Target, the ribosomal processing cysteine protease Prp from Anaerococcus: MINVDLLIKEGRTVGYEIRGHADFAEHGTDIVCSAVTILAYTCINTLDKYVTDVDFIDDGDILKLKTCENSKEVDVVFDYFETGIQTLLGNYSDYVKLNYKET

Starting binder, an antibody Fv: VH: EVQLVESGGGLVQPGRSLRLSCTASGFRFRVYPMDWVRQAPGKGLEWVAEIDNKANGYHTEYAESVKGRFTISRDDSKSIVYLQMNSLRTEDTALYYCTRQPLSDDDDDDIKAMGVWGKGTTVTVSS VL: DIQMTQSPSSVSASVGDRVTITCRASQSISNNLNWYQQKPGKAPKLLIYKASSLHSGVPSRFSGSGSGTDFTLTISSLQPEDFASYFCQQSYSYPFTFGGGTKVEME

Structure prediction before any mutation:
Amino acid sequence: MINVDLLIKEGRTVGYEIRGHADFAEHGTDIVCSAVTILAYTCINTLDKYVTDVDFIDDGDILKLKTCENSKEVDVVFDYFETGIQTLLGNYSDYVKLNYKET
Amino acid sequence: EVQLVESGGGLVQPGRSLRLSCTASGFRFRVYPMDWVRQAPGKGLEWVAEIDNKANGYHTEYAESVKGRFTISRDDSKSIVYLQMNSLRTEDTALYYCTRQPLSDDDDDDIKAMGVWGKGTTVTVSS
Amino acid sequence: DIQMTQSPSSVSASVGDRVTITCRASQSISNNLNWYQQKPGKAPKLLIYKASSLHSGVPSRFSGSGSGTDFTLTISSLQPEDFASYFCQQSYSYPFTFGGGTKVEME
């Protein structure tokens, strides 16, 4: 089970935290991990084009992204990420969970 | 300002139907689980139903006393929670509250509590 | 269904008193217990969630303790605005059942 937490502050998405693994579901796991990974890194790499300060951690167990910058571009990038995870949930809800966390 | 405003209550005969609405404002409605809780006159509180957010598939749960008769639903585009009440009985007479659950905190545990309450709408089922 | 037994059903107390209300679950619910306050003619208000976590804006004279089956709400020094009914609720498993309530009234 991959856990995707969207971090919410004052009604806005300000980052994500992704953790866990899906090693018990062999063939489905590879597809799901790849999909989550590309969504997460596309989110980081796109934000890097629009903001100067992004706090990112990949320690092998957790993937964390956070930014203090507020703009329409940042909101759209996080909305795209959220929509991507929701799209994945449509067929792979046994392997991915999306949560909203107040920070 | 966070607000929950219930409507649709009234006086009805047993066996009839009512639909309650709860209009939410002042917060990002689509990310929160929502509940209905009722209170019979001069009595305690009874949890009635839950509907989760889209990320959890809009999952619903019901009290045994209302299963098969009541349906909770939500419209995220309008920020409204509904309670469709069919085959009403005299024991369904109560003040019906719309409630919002808190988001999870840093501990990764769900907070299953009724954190925000509306003022309620009265349903009276009587011959 | 998990039965929640609340005691006492009522308590007479004076301003400044320490008030203790207990709640017992018919099976272990870990820390999944919430406390609510309700004043006459008003909606309930969340006081405490997860047995001991104080909800935002709730005065520090309110505290919760317990785990498993036995839980306690304590008001360390009763204030005039604390005369109300109090309800516990388990949120461990559906349906989320409430206790019968405890009315705290002026002596």
């Amino acid at each position: 089970m991959i856990n995707v937490d969207l971090l919410i502050k004052e009604g806005r998405t300000v980052g994500y935290e992704i953790r866990g693994h899906a090693d018990f579901a062999e063939h489905g796991t590879d597809i799901v991990c790849s999909a989550v990974t590309i969504l997460a890194y596309t989110c980081i790499n796109t934000l890097d084009k629009y903001v100067t300060d992004v706090d990112f951690i990949d320690d092998g167990d957790i993937l964390k992204l956070k930014t203090c910058e507020n703009s329409k571009e940042v909101d759209v990038v996080f909305d795209y990420f959220e929509t991507g995870i929701q799209t994945l949930l449509g067929n792979y809800s046994d392997y991915v969970k999306l949560n909203y966390k107040e920070t | 300002e966070v607000q929950l405003v219930e409507s649709g209550g009234g006086l009805v005969q047993p066996g009839r139907s009512l639909r309650l609405s709860c209009t939410a404002s002042g917060f990002r409605f689509r990310v929160y689980p929502m509940d209905w809780v009722r209170q019979a006159p001069g009595k305690g509180l009874e949890w009635v139903a839950e509907i989760d957010n889209k990320a959890n598939g809009y999952h619903t749960e019901y009290a045994e006393s209302v299963k098969g008769r009541f349906t909770i639903s939500r419209d995220d585009s309008k920020s409204i929670v509904y309670l469709q009440m069919n085959s009403l009985r005299t024991e369904d007479t109560a003040l019906y509250y719309c409630t919002r659950q808190p988001l999870s905190d840093d501990d990764d545990d769900d907070i299953k509590a009724m954190g925000v309450w509306g003022k309620g709408t009265t349903v009276t089922v009587s011959s | 269904d998990i039965q929640m037994t609340q005691s006492p059903s009522s308590v007479s107390a004076s301003v400044g008193d320490r008030v203790t209300i207990t709640c017992r679950a018919s099976q272990s619910i870990s820390n999944n217990l919430n406390w609510y306050q309700q004043k006459p003619g008003k909606a309930p208000k969340l006081l405490i969630y997860k047995a001991s976590s104080l909800h935002s804006g709730v005065p520090s004279r309110f505290s919760g303790s317990g785990s498993g089956t036995d839980f306690t709400l304590t008001i360390s020094s009763l204030q005039p605005e604390d005369f109300a009914s109090y309800f516990c609720q388990q949120s461990y498993s559906y349906p989320f059942t409430f206790g019968g309530g405890t009315k705290v009234e002026m002596e």

The site on Prp comprises strand residues Ile8, Arg12, Thr13, Leu98, Tyr100, Lys101 and Glu102, loop residue Gly11, and helix residues Glu82, Gln86 and Leu89. The binder's heavy and light chains are called HC and LC, and residues without a chain label belong to the target. Numbering runs sequentially along each chain.

At the start, HC Arg28 and HC Arg30 form salt bridges with Glu82, and HC Arg28 also hydrogen-bonds to Thr13. HC Val31 rests against Tyr100, HC Ala55 against Leu98, and HC Leu103 against Tyr100 and Glu102. HC Ser104 lies against Lys101 and pairs with the Glu102 backbone, while HC Asp108 forms a salt bridge with Lys101.

All structures and binding changes described here are computed predictions, not experimental observations. Each design is compared with the baseline, the best binder up to that point.

## Design 1: HC position 28

Is tyrosine in place of HC Arg28 a gain, a loss or a wash?

Prediction: A wash. This CDR-H1 residue gives up its hydrogen bond to Thr13 and salt bridge with Glu82, and its ring settles against Ile8. The nonpolar contact may roughly repay the lost polar ones. The starting binder remains the baseline.

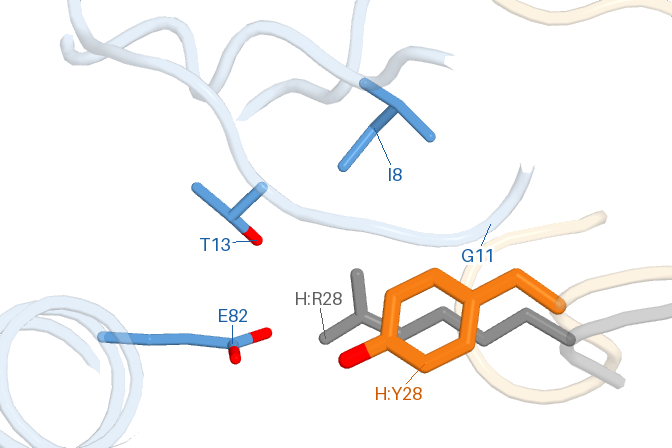
Tyrosine (orange) in place of HC Arg28 (gray), with target residues Ile8, Gly11, Thr13 and Glu82 in blue. Only one of the repeated predictions is pictured each time, with dashes for its possible hydrogen bonds; the text follows the consensus of the predictions, so the two can differ.

## Design 2: HC position 28

Is the design with asparagine in place of HC Arg28 predicted to bind more strongly?

Prediction: No, it appears comparable, and the baseline stands. The short amide only grazes Gly11 and Thr13. Losing arginine's hydrogen bond and salt bridge at no evident cost suggests that they contribute little overall.

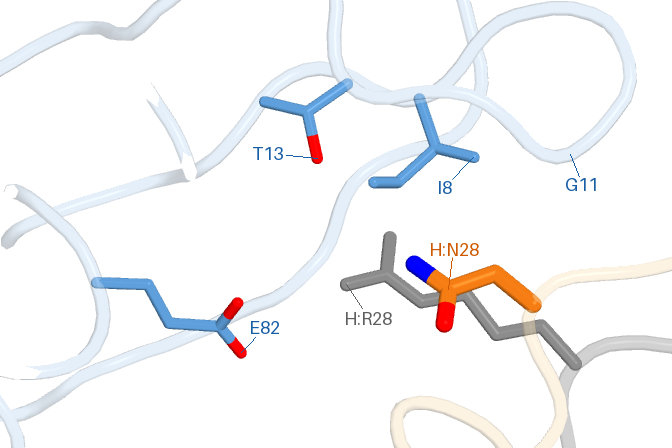
Asparagine in place of HC Arg28, with target Ile8, Gly11, Thr13 and Glu82.

## Design 3: HC position 30

What does histidine in place of HC Arg30 do to the modelled strength of the complex?

Prediction: It strengthens it greatly, and this design becomes the baseline. The salt bridge with Glu82 gives way to a hydrogen bond, and HC Lys54 in CDR-H2 gains contact with Gln86. The compact ring may let the binder sit better against the target helix than the long, flexible arginine does.

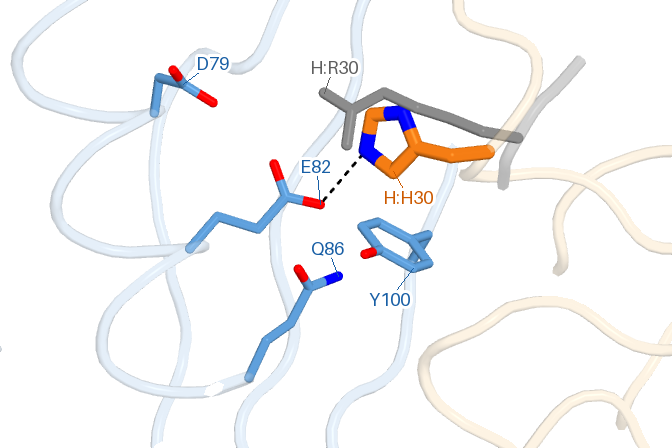
Histidine in place of HC Arg30, with target Asp79, Glu82, Gln86 and Tyr100.

## Design 4: HC position 28

A colleague expects leucine in place of HC Arg28 to weaken binding. Does the model agree?

Prediction: No, computed binding is stronger, and leucine is carried forward. The polar links to Thr13 and Glu82 are exchanged for packing against Ile8, Gly11 and Arg12, while HC Ala55 picks up Tyr100. This patch seems to reward a nonpolar side chain that fits across it.

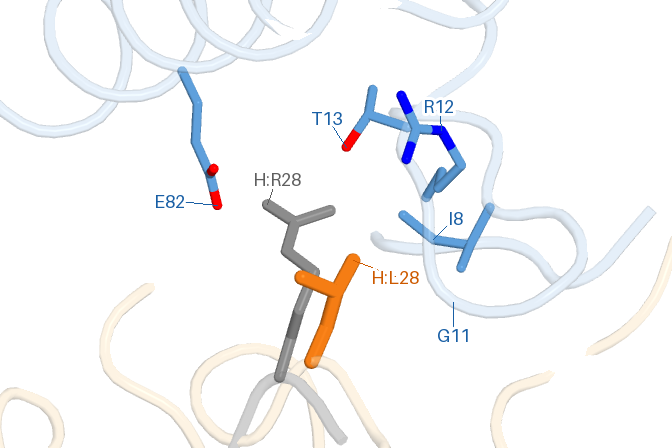
Leucine in place of HC Arg28, with target Ile8, Gly11, Arg12, Thr13 and Glu82.

## Design 5: HC position 105

Should threonine in place of HC Asp105 be a priority when choosing binders to make?

Prediction: Yes, expected binding rises, and threonine joins the baseline. In CDR-H3, aspartate only brushes Lys101, and threonine touches Lys101 and Glu102 just as lightly. However, neighbouring HC Asp106 gains a salt bridge with Lys101. The benefit may be indirect, with the removal of a charge helping this acidic loop to position another.

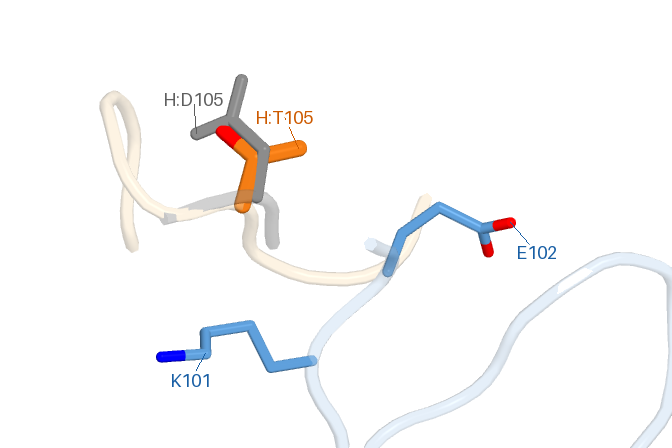
Threonine in place of HC Asp105, with target Lys101 and Glu102.

## Design 6: HC position 103

A quick check on valine in place of HC Leu103: gain, loss or wash?

Prediction: A loss, so leucine stays. In the baseline, leucine lies against Ile8 and Tyr100. The shorter valine keeps Tyr100 and meets Lys101 and Glu102, but no longer reaches Ile8. That hydrophobic contact is probably worth more than its replacements.

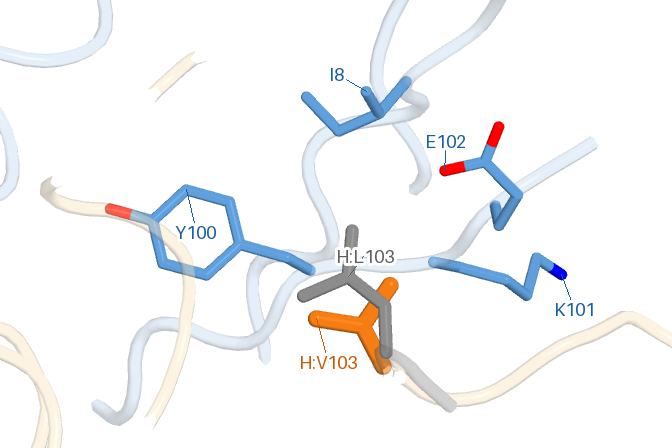
Valine in place of HC Leu103, with target Ile8, Tyr100, Lys101 and Glu102.

## Design 7: HC position 32

Is histidine in place of HC Tyr32 predicted to tighten binding?

Prediction: No, binding looks similar, and tyrosine is retained. Tyrosine makes only a glancing contact with Glu102 and histidine has no lasting partner on the target, so little seems to be at stake.

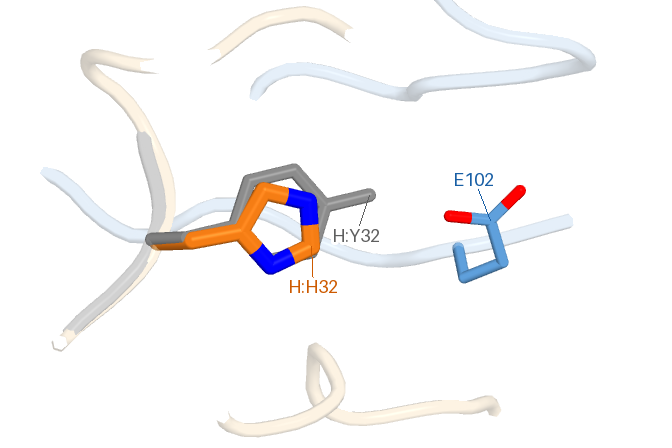
Histidine in place of HC Tyr32, with target Glu102.

## Design 8: HC position 114

How does leucine in place of HC Met114 affect the computed strength of the complex?

Prediction: It does nothing notable, and methionine stays. Neither side chain at this CDR-H3 position keeps contact with Prp, consistent with a conservative exchange away from the interface.

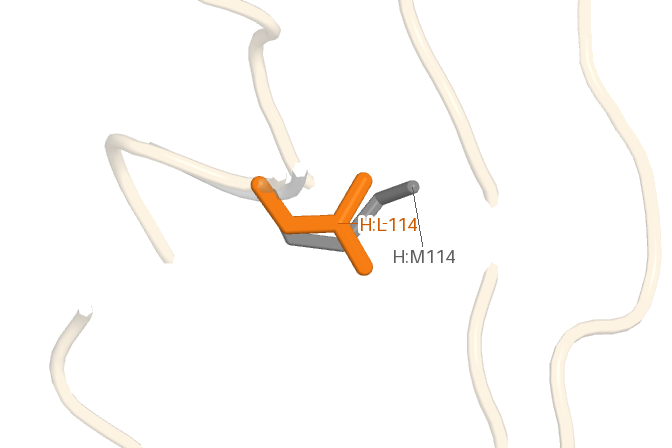
Leucine in place of HC Met114, with no target residue near enough to draw.

## Design 9: HC position 28

Is a colleague justified in expecting poorer binding with tyrosine in place of HC Leu28?

Prediction: Yes, modelled binding weakens, so leucine is kept. The ring still lies against Gly11 and Arg12 but loses Ile8. In design 1, tyrosine reaches Ile8 alone and brings no gain, so leucine's advantage may lie in covering both parts of the patch at once.

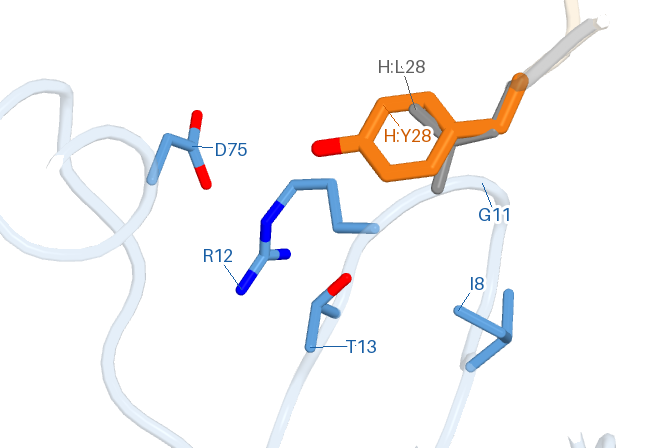
Tyrosine in place of HC Leu28, with target Ile8, Gly11, Arg12, Thr13 and Asp75.

## Design 10: HC position 106

Does tyrosine in place of HC Asp106 deserve priority?

Prediction: Not particularly, as expected binding is about the same. The salt bridge with Lys101 disappears, but tyrosine leans on Lys101 and Glu17 and hydrogen-bonds to the latter. The two arrangements seem to be of similar value, and aspartate remains.

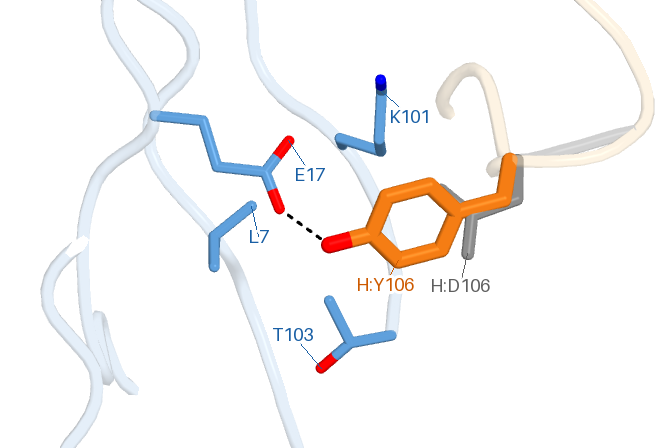
Tyrosine in place of HC Asp106, with target Leu7, Glu17, Lys101 and Thr103.

## Design 11: HC position 28

Does histidine in place of HC Leu28 come out as a gain, a loss or a wash?

Prediction: A loss, and the baseline keeps leucine. Histidine holds on to Gly11 and Arg12 and adds a hydrogen bond to the Gly11 backbone, but lets go of Ile8. The new bond apparently cannot make up for the missing nonpolar packing.

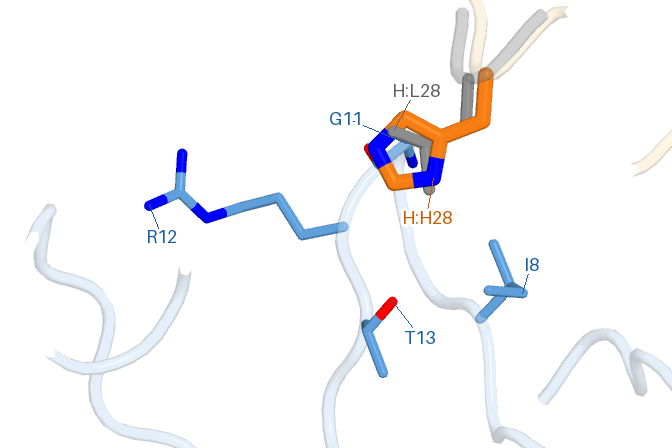
Histidine in place of HC Leu28, with target Ile8, Gly11, Arg12 and Thr13.

## Design 12: HC position 32

Is stronger binding predicted with phenylalanine in place of HC Tyr32?

Prediction: No, it appears comparable, so the substitution is not adopted. Without the hydroxyl, the faint contact with Glu102 disappears. As with histidine here, that contact seems dispensable.

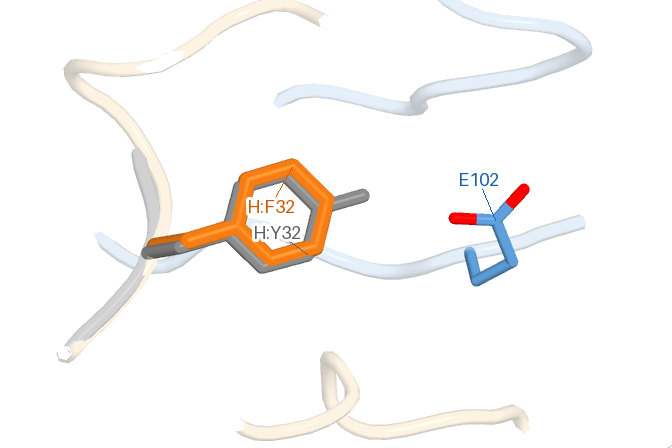
Phenylalanine in place of HC Tyr32, with target Glu102.

## Design 13: HC position 103

What does isoleucine in place of HC Leu103 do to predicted affinity?

Prediction: Nothing of note, and leucine stays. Isoleucine preserves the contacts with Ile8 and Tyr100 and adds Lys101 and Glu102, while HC Tyr32 gains a hydrogen bond to Glu102. These extras bring no clear benefit. Valine meets the same residues except Ile8 and fares worse, which supports the idea that reaching Ile8 matters.

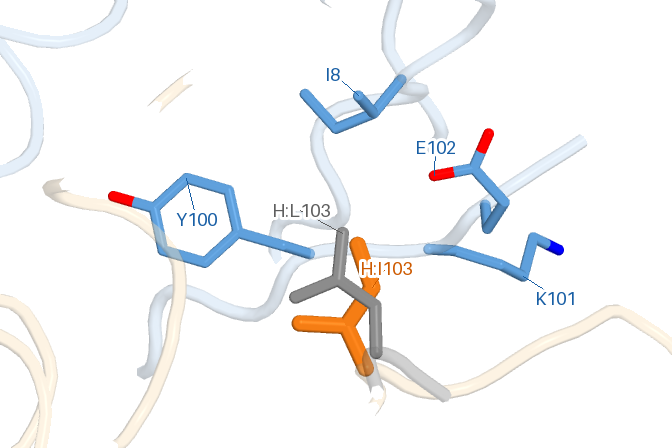
Isoleucine in place of HC Leu103, with target Ile8, Tyr100, Lys101 and Glu102.

## Design 14: HC position 53

A colleague suspects that isoleucine in place of HC Asn53 lowers modelled affinity. Does it?

Prediction: No, computed binding is comparable, and asparagine remains. A light touch on Tyr100 from this CDR-H2 position becomes fuller packing, and HC Leu103 gains contact with Glu102. The contacts do not explain why no improvement follows.

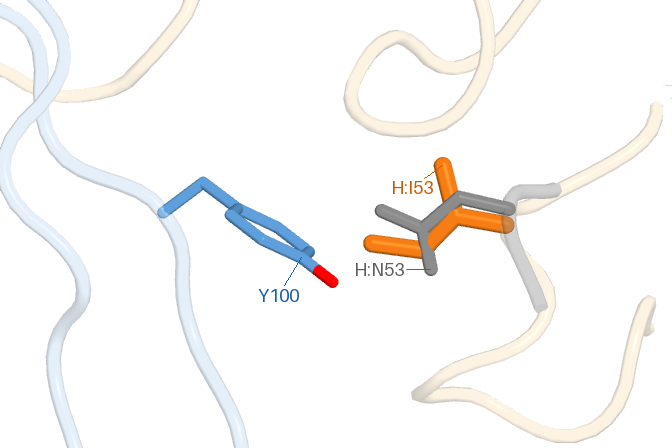
Isoleucine in place of HC Asn53, with target Tyr100.

## Design 15: HC position 31

Should leucine in place of HC Val31 move up the list of binders to make?

Prediction: No, expected binding falls sharply, so valine is kept. Leucine retains valine's contact with Tyr100 and also reaches Ile8, but the salt bridge between HC Asp106 and Lys101 is lost. The larger side chain may crowd a snug spot and shift the interface. The lost bridge alone is a doubtful explanation, since design 10 replaces it without harm.

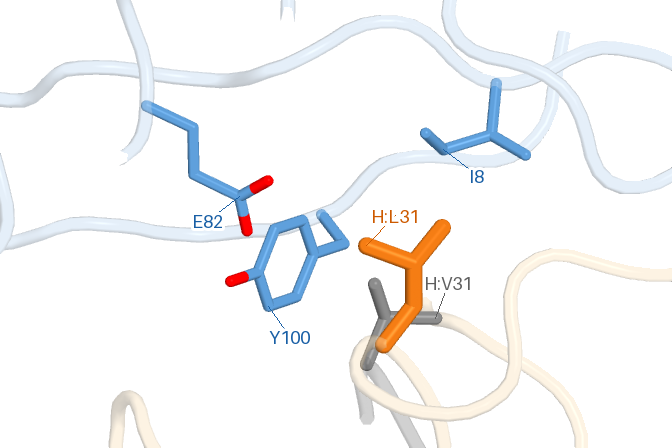
Leucine in place of HC Val31, with target Ile8, Glu82 and Tyr100.

## Design 16: HC position 104

Aspartate in place of HC Ser104: gain, loss or wash?

Prediction: A wash, leaving serine in the baseline. Both residues make the same hydrogen bond from their backbone to that of Glu102, which probably explains why the change of side chain matters little.

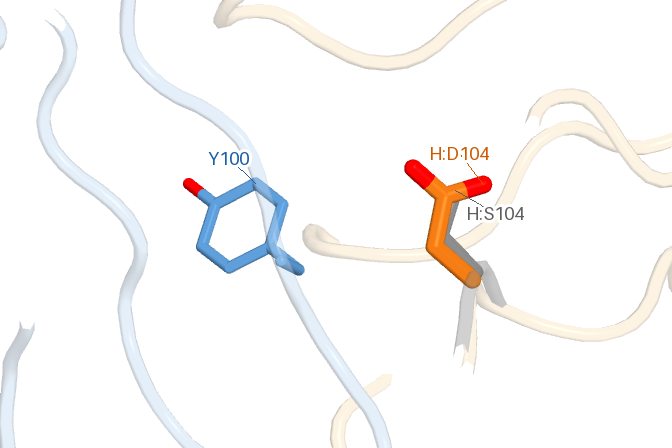
Aspartate in place of HC Ser104, with target Tyr100.

## Design 17: HC position 53

Is the design with histidine in place of HC Asn53 expected to hold Prp more tightly?

Prediction: No, it looks about equal, and the baseline is unchanged. Histidine rests on Tyr100, which asparagine only skims, and HC Leu103 again gains Glu102. As with isoleucine, more contact here seems to add little.

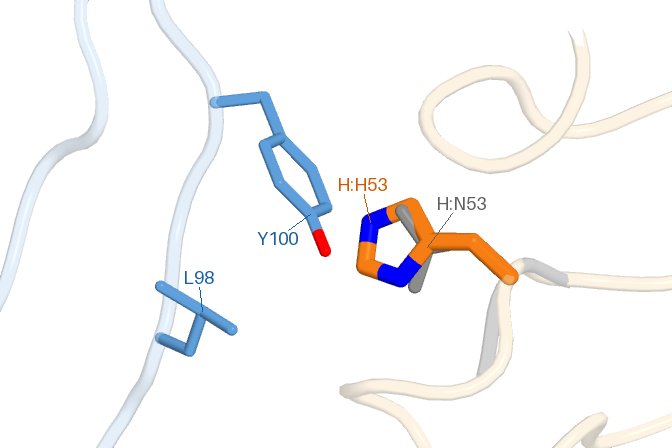
Histidine in place of HC Asn53, with target Leu98 and Tyr100.

## The resulting binder

The best design overall: VH: EVQLVESGGGLVQPGRSLRLSCTASGFLFHVYPMDWVRQAPGKGLEWVAEIDNKANGYHTEYAESVKGRFTISRDDSKSIVYLQMNSLRTEDTALYYCTRQPLSTDDDDDIKAMGVWGKGTTVTVSS VL: DIQMTQSPSSVSASVGDRVTITCRASQSISNNLNWYQQKPGKAPKLLIYKASSLHSGVPSRFSGSGSGTDFTLTISSLQPEDFASYFCQQSYSYPFTFGGGTKVEME

It carries leucine in place of HC Arg28, histidine in place of HC Arg30 and threonine in place of HC Asp105, with LC unchanged. It is predicted to bind far better than the starting binder, and its interface is modelled with confidence.

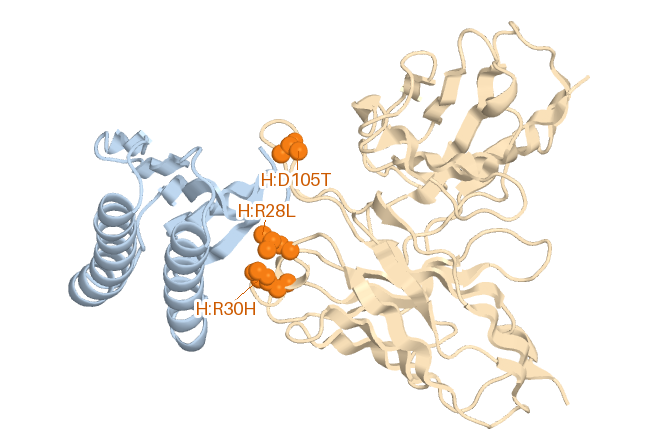
The whole final complex, with Prp pale blue, the binder pale orange and the substituted side chains as orange spheres.

## What Prp wants from a binder

The predictions favor well-fitted aliphatic side chains around Ile8 and Tyr100. That means leucine at HC 28 to span Ile8, Gly11 and Arg12, leucine or isoleucine at HC 103 to reach both Ile8 and Tyr100, and the smaller valine at HC 31. HC Ala55 adds packing against Leu98 and Tyr100.

Among polar contacts, they strongly favor histidine over arginine at HC 30, hydrogen-bonded to Glu82, with HC Lys54 against Gln86. In CDR-H3, the favored design pairs the backbones of HC 104 and Glu102, has neutral threonine at HC 105, and engages Lys101 from HC 106, where aspartate and tyrosine serve about equally.

They argue against leucine at HC 31 above all, and also against valine at HC 103 and replacing HC Leu28 with tyrosine or histidine. The substitutions tried at HC 32, 53, 104 and 114 make little predicted difference, even where they add contact with the target.